Antibody Fv design against Paramecium ubiquitin-related modifier 1 homolog

Target: MKIIVDFGGGLDICFENKKELTLEFEEQQIKMTDLITRLKTLCNPKKLDFFYTQQLRPGILVLINDADWELEDKEEAQLQHNDRVSFISTLHGG

Starting Fv, numbered sequentially along each chain: VH: QVQLQQSGPELVRPGVSVKISCKGSGHSSDDYHMHWVRQSHVKSLEWIGVIDPEIGATNYNQRFKGKATMTVDKSSSTAYLELARLTSEDSAIYYCSRTDFYGSEIETYWGQGTTLTVSS VL: DIMLTQSPLSLPVSLGDQASISCRSSQGLGYRWGAHLLEWYLQKPGQSPKLLIYKLSRRESGVPDRFSGSGSGTDFILKISRVEAEDLGVYYCFQHSDSSNTFGGGTKLEIK

This is the structural model for those sequences.
């Protein structure tokens, strides 16, 4: 399956200044935690603390298809092919 | 409940620096951001910046870069705003505001304000 | 900087009235998520500002459900379904999109 990920609020700095990624997974069912785990491996190690420490950094807005992930069960949200997931920092401006 | 107590009013001459403190009590979350905001009769509310004390990350309003410096002493639960090379345009009430994160929920708290008067 | 223009500057009401406060941004609040970065604050006389609404439409804990926020593009509205005496004061919109964080100029809600 494919997931589209985009970044706002300057988080793209953590991902080689890429504002959008298309990620492919062999699994037919993945959760938001699986996506975050993949993103942690793609994140610049020197900037990882801006994205994730013991949890996704507080103040990062997470949207699944433009809806707050709280409506989709957050970390346990089930993702579908071509879902768009957005991560927007409210701390970093660029 | 978290309460934020700011340092008292400051009357200073142009060109000096001042350091305003914001001490928290009744702390209930380790995950928080501290914001600084000022309010003047002329420009109303202006956002100065935000600091994440856990990682030491800051984001400053471009207009306050070089003017303002934010720090936090986690051991004393005290945030500081230092303002350099003061002019009369810096006269305002300065507020600290704390946003505590509980998963996807937030709680916000505001200090009582610190009046800064810069006179020549 | 994104400018936020509030209207009206002063809104006289009777208790129990519905009130609507407008906030217009000088440009869209960014990409797909911009509206999620709009907030509303109330400052009562002699007090610090207090958060009412964040993420466009989510009420902070303890904020009565007579308050609702909405909007899209450049146009945002705070509605109060039945104004009570405790609602009087100055309302500010605030945005924190990519490049700037700005407040509106304020709207004073006052008794006729």
């Amino acid at each position: 399956m494919k997931i589209i990920v985009d970044f706002g609020g300057g988080l793209d700095i953590c991902f080689e200044n890429k504002k959008e990624l298309t990620l492919e997974f062999e699994e037919q069912q993945i959760k938001m935690t699986d996506l975050i785990t993949r993103l942690k491996t793609l994140c610049n190690p020197k900037k990882l603390d801006f994205f994730y420490t013991q949890q996704l950094r507080p103040g990062i807005l997470v949207l699944i298809n433009d809806a707050d992930w709280e409506l989709e069960d957050k970390e346990e949200a089930q993702l579908q092919h071509n879902d768009r997931v957005s991560f927007i920092s409210t701390l970093h401006g660029g | 409940q978290v309460q934020l107590q700011q340092s008292g009013p400051e009357l200073v001459r142009p060109g000096v620096s001042v350091k305003i403190s914001c001490k928290g009590s009744g702390h209930s979350s380790d995950d928080y951001h501290m914001h600084w905001v000022r309010q003047s009769h002329v420009k109303s509310l202006e956002w100065i910046g935000v600091i994440d004390p856990e990682i030491g990350a800051t984001n400053y309003n471009q207009r306050f870069k070089g003017k303002a410096t934010m720090t936090v002493d986690k051991s004393s639960s005290t945030a500081y705003l230092e303002l350099a090379r003061l002019t009369s345009e810096d006269s305002a009430i300065y507020y600290c505001s704390r946003t505590d994160f509980y998963g996807s929920e937030i709680e916000t708290y505001w200090g009582q304000g610190t009046t800064l008067t810069v006179s020549s | 900087d994104i400018m936020l223009t509030q209207s009206p500057l002063s809104l006289p009401v009777s208790l129990g009235d519905q009130a609507s406060i407008s906030c217009r941004s000088s440009q869209g609040l960014g990409y797909r998520w911009g509206a999620h970065l709009l907030e509303w604050y109330l400052q009562k006389p002699g007090q610090s500002p207090k958060l009412l609404i964040y993420k466009l439409s989510r009420r902070e804990s303890g904020v009565p459900d007579r308050f609702s926020g909405s909007g899209s593009g450049t146009d945002f509205i705070l509605k109060i379904s039945r104004v009570e005496a405790e609602d009087l004061g100055v309302y500010y919109c605030f945005q924190h999109s990519d490049s700037s964080n700005t407040f509106g100029g304020g709207t004073k809600l006052e008794i006729k």

All structures and binding outcomes here are computed, not measured.

Mutant 1. The mutations are heavy threonine 58 to phenylalanine, light arginine 58 to lysine and light aspartate 98 to asparagine. The threonine has no steady contact, the arginine pairs with target Glu70, and the aspartate grazes target Gly93. After these changes, predicted affinity is higher, and all three carry forward. Light Lys58 keeps the salt bridge, while heavy Phe58 reaches the target's terminal Gly94, possibly adding useful packing.

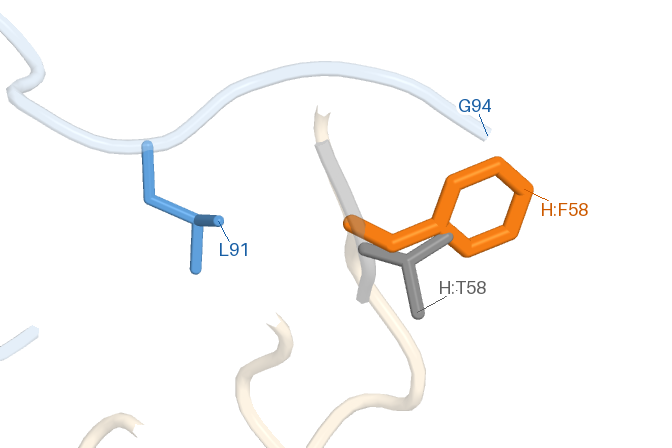
Heavy threonine 58 to phenylalanine near target Leu91 and Gly94, with the old side chain gray, the new orange and the target blue. Throughout, dashed lines are the polar contacts of just the one model drawn; a bond that most other predictions lack is treated as absent in the text.

Mutant 2. Heavy phenylalanine 101 to leucine and serine 104 to tyrosine replace residues lying against target Pro58/Gly59 and Glu70/Lys74, respectively. The mutations compromise predicted affinity and are dropped. The leucine keeps both partners, but the tyrosine trades Glu70 for target Trp69 and Glu75. Losing the serine's hydrogen bond to Lys74 may matter.

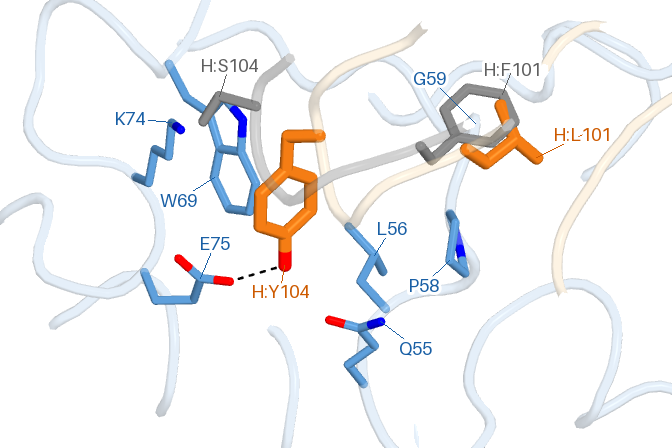
Heavy serine 104 to tyrosine and phenylalanine 101 to leucine, with target Pro58, Trp69, Lys74 and Glu75.

Mutant 3. Heavy aspartate 52 to glycine and isoleucine 55 to serine accompany light tyrosine 31 to lysine. The aspartate pairs with target Arg57, the isoleucine covers target Asp49, Phe50 and Arg57, and the tyrosine brushes target Asp6. According to the prediction, the binder holds the target less well than the best design so far. It docks differently, and heavy Ser55's hydrogen bond to Asp49 apparently cannot replace the lost charge pair and packing.

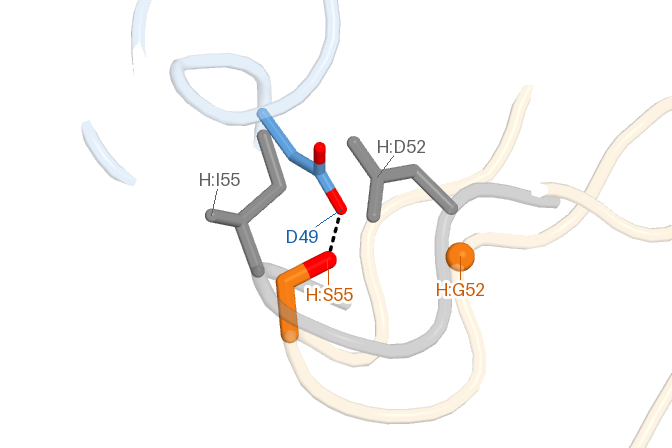
Heavy isoleucine 55 to serine and aspartate 52 to glycine, with target Asp49.

Mutant 4. Heavy histidine 33 to valine alters a contact with target Leu91, and heavy serine 104 to leucine replaces the hydroxyl bonded to target Lys74. The computed verdict is a severely impaired binder, which is discarded. No reliable binding arrangement emerges, so contacts cannot explain the loss.

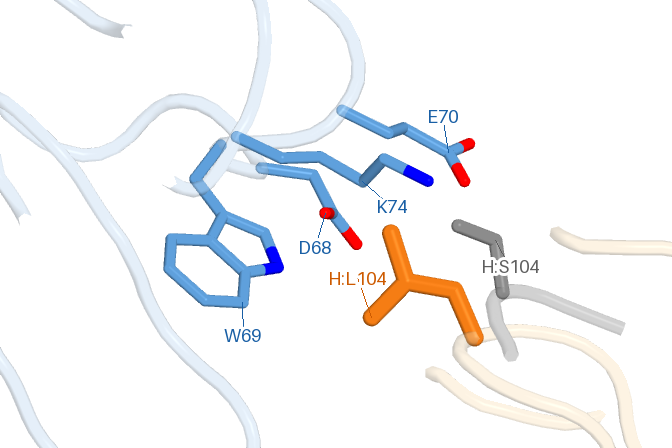
Heavy serine 104 to leucine near target Glu70 and Lys74.

Mutant 5. Heavy valine 50 to leucine and asparagine 59 to glutamine lengthen two neighbours of target Leu91, the valine resting on it and the asparagine skimming it. The model suggests this mutant may well bind less avidly, and it is set aside. Both contacts persist, so crowding is only a possibility. Elsewhere, heavy Ser104 loses its bond to target Lys74.

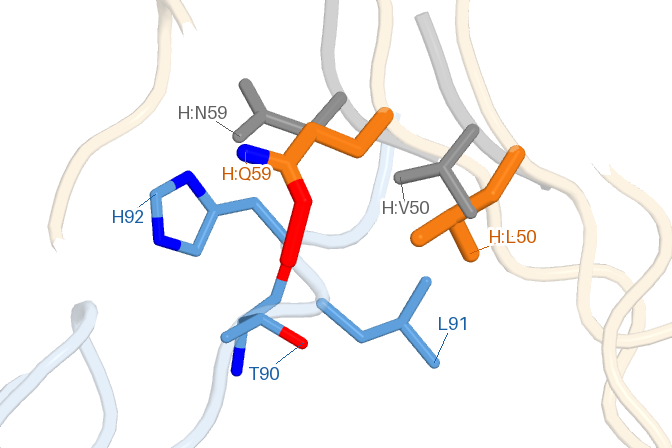
Heavy asparagine 59 to glutamine and valine 50 to leucine, with target Thr90, Leu91 and His92.

Mutant 6. Heavy isoleucine 55 to phenylalanine, asparagine 59 to threonine and phenylalanine 101 to methionine change residues facing target Phe50, Leu91 and Pro58, respectively. After these mutations, predicted affinity is much lower, and none is kept. The docking is too uncertain to reveal why.

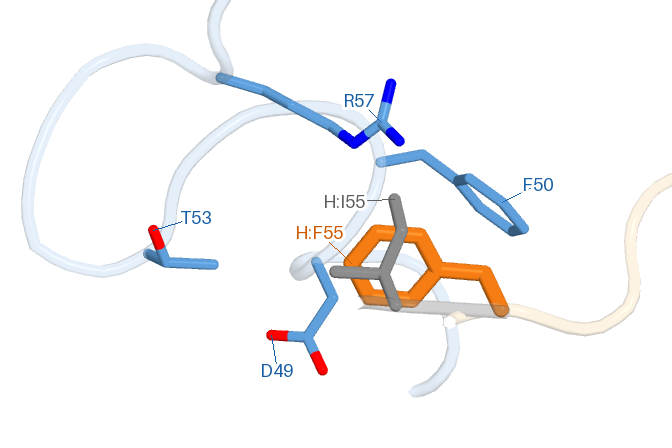
Heavy isoleucine 55 to phenylalanine near target Asp49, Phe50 and Arg57.

Mutant 7. Heavy phenylalanine 101 to proline joins light tyrosine 31 to phenylalanine and serine 99 to glycine. Only the heavy residue makes firm contact, with target Pro58 and Gly59. The mutations reduce modelled affinity and are dropped. Proline reaches only Pro58 and may distort the loop, since nearby heavy Ser104 loses its bond to target Lys74.

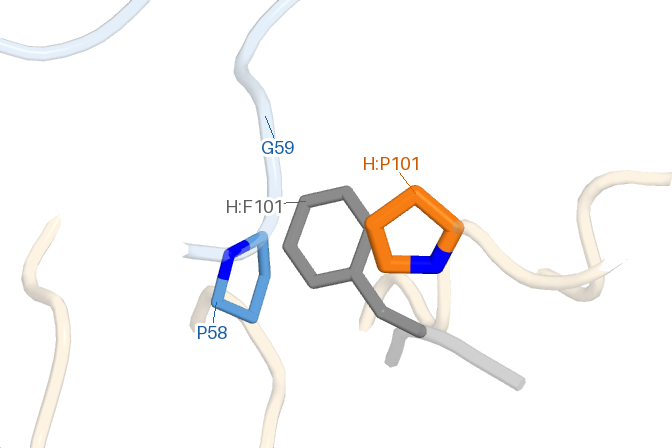
Heavy phenylalanine 101 to proline, with target Pro58 and Gly59.

Mutant 8. Heavy isoleucine 55 to phenylalanine returns, with heavy glutamate 105 to aspartate and light arginine 32 to lysine. The isoleucine lies against target Asp49, Phe50 and Arg57, the glutamate has no steady partner, and the arginine pairs with target Asp66. The prediction makes this binder far worse at holding the target, so it is discarded. The ring misses Phe50, heavy Asp105 approaches the like-charged target Glu70, and the Asp66 salt bridge disappears. Each could contribute.

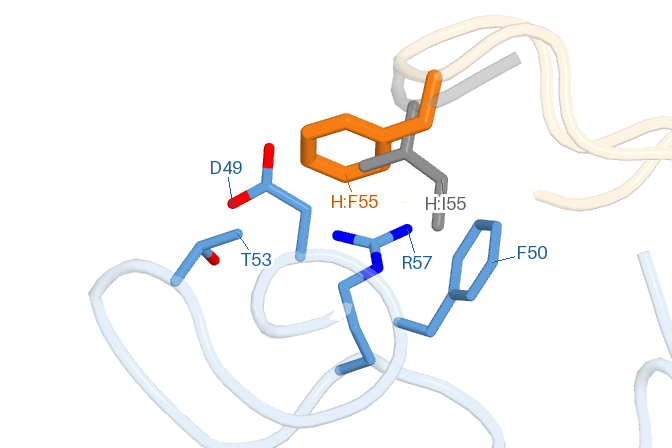
Heavy isoleucine 55 to phenylalanine, with target Asp49, Phe50, Thr53 and Arg57.

Mutant 9. Light leucine 29 to glycine and glycine 30 to glutamate change two CDR-L1 residues without steady target contacts. The computed verdict is an improved binder, now the best design so far. Neither new residue engages the target, and neighbouring light Arg32 and Trp33 lose some packing. The contacts do not explain the gain, though altered loop shape might.

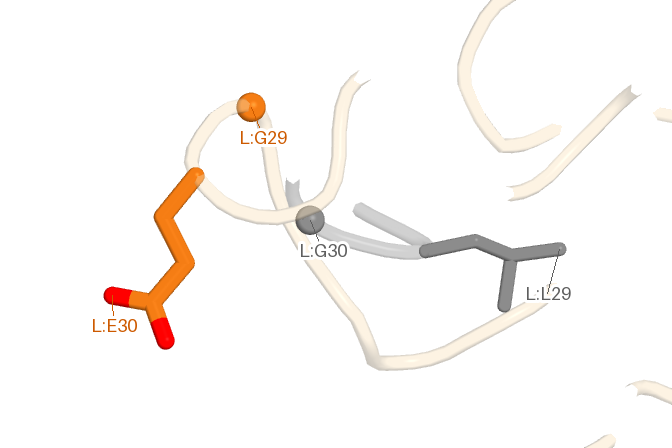
Light leucine 29 to glycine and glycine 30 to glutamate, with no target residue close enough to draw.

Mutant 10. Heavy isoleucine 51 to leucine alters a glancing contact with target Leu91, and heavy alanine 57 to phenylalanine enlarges a residue touching target Phe50 and Leu91. The binder is expected to bind less avidly, so neither mutation stays. Both positions lose Leu91, suggesting that the small alanine fits this spot better.

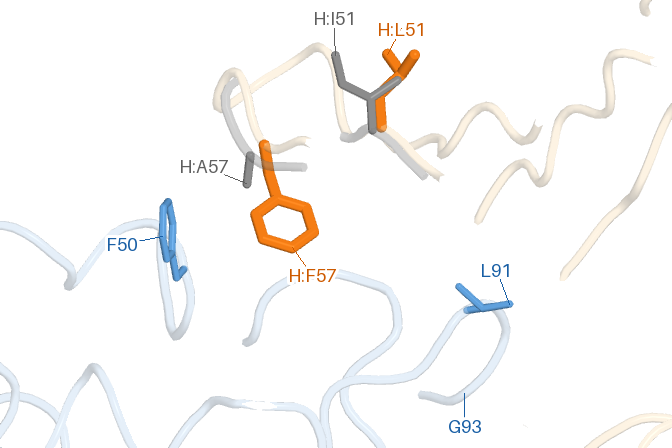
Heavy alanine 57 to phenylalanine and isoleucine 51 to leucine, with target Phe50 and Leu91.

Mutant 11. Heavy alanine 57 to tyrosine revisits that spot, while light arginine 32 to valine replaces the partner of target Asp6, Asp66 and Ser86. After these mutations, predicted affinity is much lower, and both are dropped. The tyrosine keeps the alanine's contacts and hydrogen-bonds to the backbone of the target's tail, but the valine engages nothing. The lost salt bridges probably outweigh those additions.

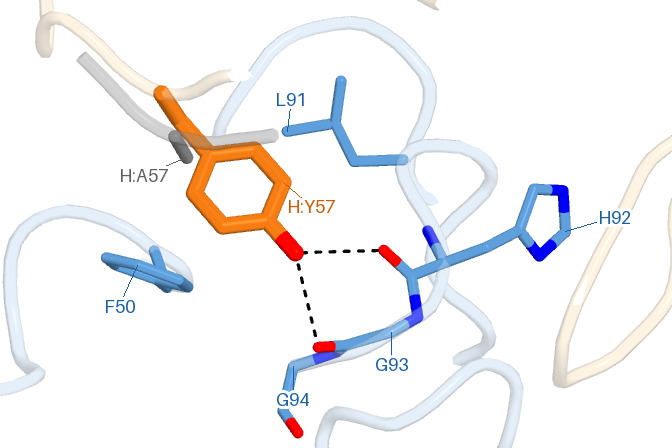
Heavy alanine 57 to tyrosine, with target Phe50 and Leu91 through Gly94.

Mutant 12. Heavy tyrosine 102 to leucine accompanies light serine 97 to glycine and asparagine 98 to glutamate. The tyrosine has no steady partner, the serine grazes target Gly9, and the asparagine hydrogen-bonds to that glycine's backbone. The mutations boost predicted affinity and carry forward. Light Glu98 keeps that bond and adds one from its own backbone to target His92, despite nearing the like-charged target Asp12. Flexibility at light Gly97 may help.

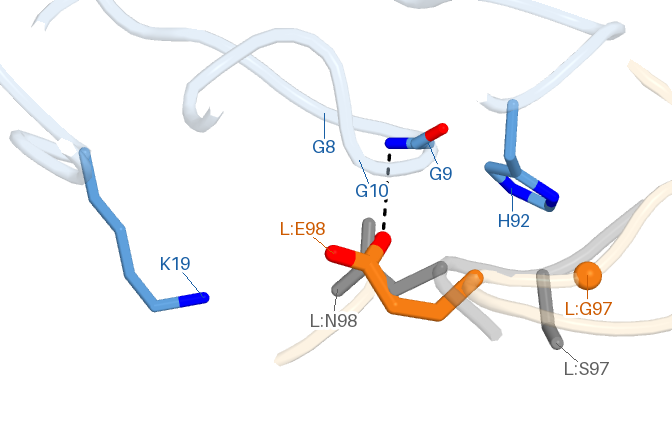
Light asparagine 98 to glutamate and serine 97 to glycine, with target Gly9 and His92.

Mutant 13. Heavy aspartate 52 to asparagine neutralizes the partner of target Arg57. Light tyrosine 31 to tryptophan and glycine 97 to alanine alter faint contacts with target Ile88 and His92. According to the prediction, the binder holds the target far less well, and it is discarded. The asparagine still touches target Leu91 but cannot form the salt bridge, suggesting that charge matters here. Heavy Asp31 also loses target Gln55 and Pro58.

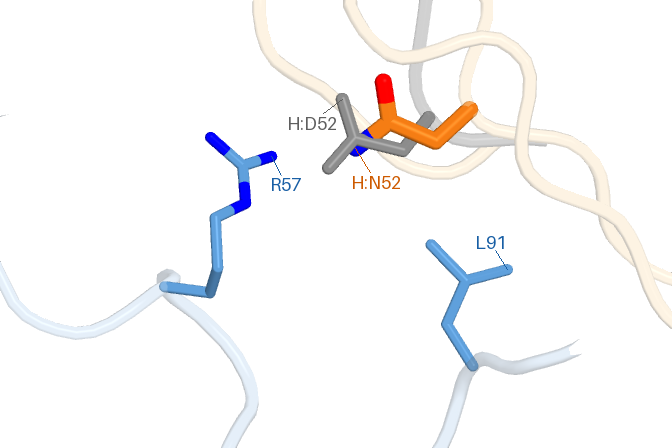
Heavy aspartate 52 to asparagine, with target Arg57 and Leu91.

Mutant 14. The heavy chain takes aspartate 31 to tryptophan, isoleucine 55 to leucine and serine 104 to arginine. The aspartate bonds to target Gln55 and Arg57, the isoleucine touches target Asp49 and Arg57, and the serine bonds to target Lys74. The modelled verdict is an impaired binder, which is not kept. The leucine adds target Phe50, but the tryptophan gives up both polar bonds and the arginine brings positive charge beside Lys74, both plausible costs.

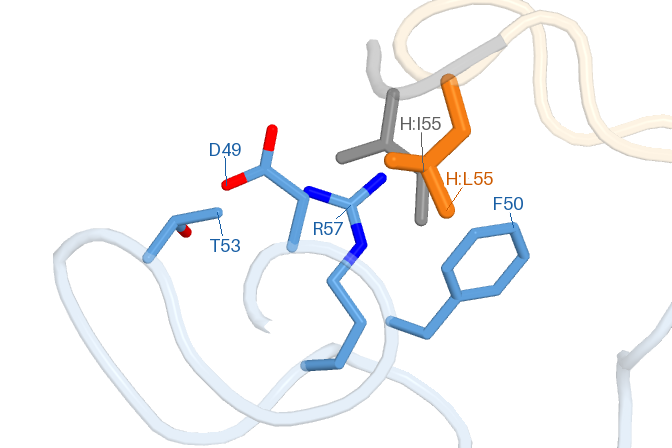
Heavy isoleucine 55 to leucine, with target Asp49, Phe50 and Arg57.

Mutant 15. Heavy phenylalanine 58 to serine, asparagine 59 to serine and serine 104 to tyrosine replace partners of target Gly94, His92 and Lys74, respectively. In the model, the mutant binds less avidly, and it is dropped. A backbone bond to Gly94 and the tyrosine's bond to target Glu75 apparently cannot offset the lost ring packing and hydrogen bonds to His92 and Lys74.

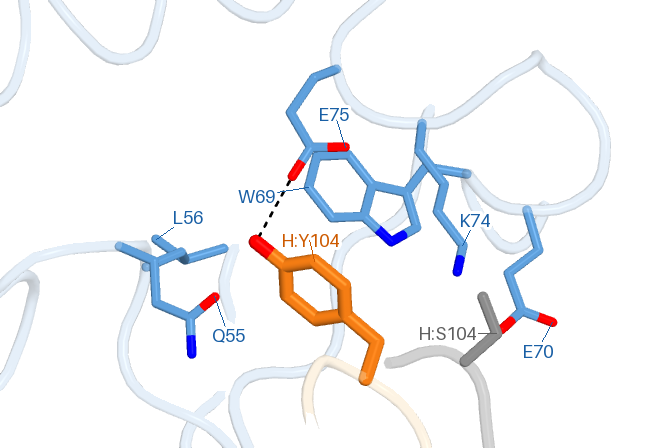
Heavy serine 104 to tyrosine, with target Trp69, Lys74 and Glu75.

Mutant 16. Heavy aspartate 52 to methionine and glutamate 54 to serine remove two acids near target Arg57, only the first forming a salt bridge. Light glycine 97 to tyrosine enlarges a residue skimming target His92. After these mutations, predicted affinity is much lower, and none stays. The binder shifts and the methionine meets target Phe50, again suggesting that the Arg57 pairing anchors this loop.

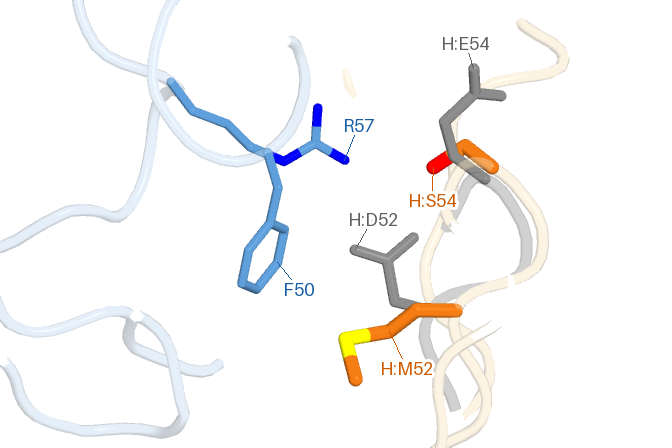
Heavy aspartate 52 to methionine and glutamate 54 to serine, with target Phe50 and Arg57.

Mutant 17. Heavy alanine 57 to proline and phenylalanine 58 to isoleucine replace contacts with target Phe50/Leu91 and Gly94. The mutations sharply compromise predicted affinity and are discarded. The binder slides, bringing the isoleucine against target Gly10 and Phe50, while heavy His33 leaves Leu91. Proline's rigid backbone may reshape CDR-H2.

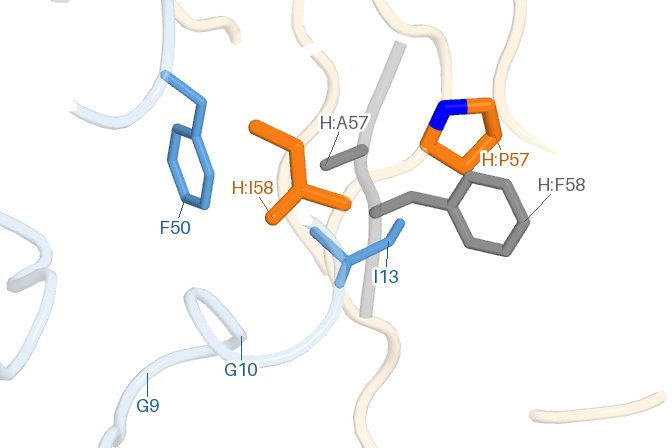
Heavy phenylalanine 58 to isoleucine and alanine 57 to proline, with target Gly10, Ile13 and Phe50.

Mutant 18. Heavy isoleucine 55 to leucine and phenylalanine 58 to serine join light serine 99 to glycine. The old residues touch target Asp49/Arg57, Gly94 and, faintly, His92. According to the prediction, the binder holds the target less well, and the mutations are dropped. The leucine trades Arg57 for target Phe50, and the other two lose contact, which probably loosens the hold on the target's tail.

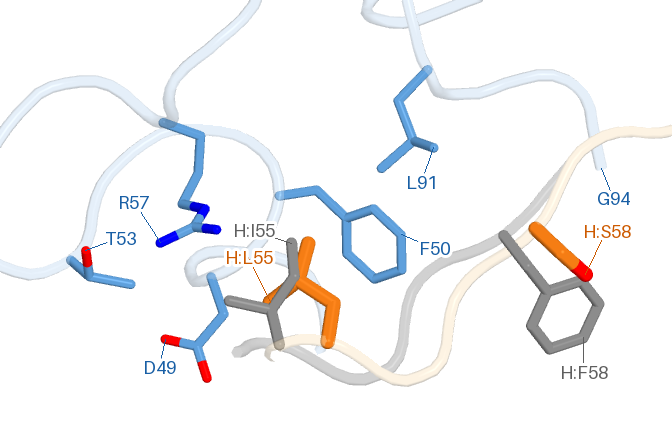
Heavy isoleucine 55 to leucine and phenylalanine 58 to serine, with target Phe50, Arg57 and Gly94.

The overall best is mutant 12, which includes the changes from mutants 1 and 9 and is predicted to bind far better than the start: VH: QVQLQQSGPELVRPGVSVKISCKGSGHSSDDYHMHWVRQSHVKSLEWIGVIDPEIGAFNYNQRFKGKATMTVDKSSSTAYLELARLTSEDSAIYYCSRTDFLGSEIETYWGQGTTLTVSS VL: DIMLTQSPLSLPVSLGDQASISCRSSQGGEYRWGAHLLEWYLQKPGQSPKLLIYKLSKRESGVPDRFSGSGSGTDFILKISRVEAEDLGVYYCFQHGESSNTFGGGTKLEIK

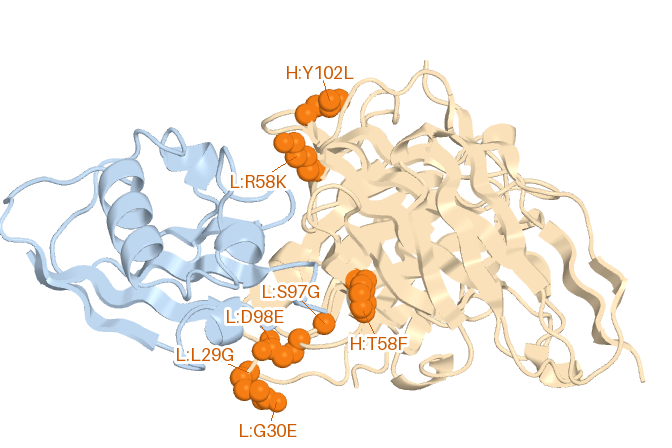
The final complex, with the target pale blue, the binder pale orange and side chains that differ from the start as orange spheres.

No mutation is tested alone, so each preference is an inference. The predictions favor matched charges: heavy Asp31 and Asp52 against target Arg57, light Arg32 against target Asp6 and Asp66, and light Lys55 and Lys58 along target Asp68 and Glu70.

They also favor closely fitted packing. Heavy His33, Val50 and Ala57 surround target Leu91, heavy Ile55 meets target Asp49 and Arg57, and heavy Phe58 and Phe101 cover target Gly94 and Pro58. Light Trp33, His36 and Leu37, never varied, cover the target's hydrophobic strand residues. Heavy Asn59 and light Glu98 hydrogen-bond to target His92, and the small heavy Ser104 to target Lys74.

The predictions argue against removing the charge at heavy 52, replacing light Arg32, putting aromatics at heavy 55 or 57, enlarging heavy Ser104, and placing proline at heavy 57 or 101.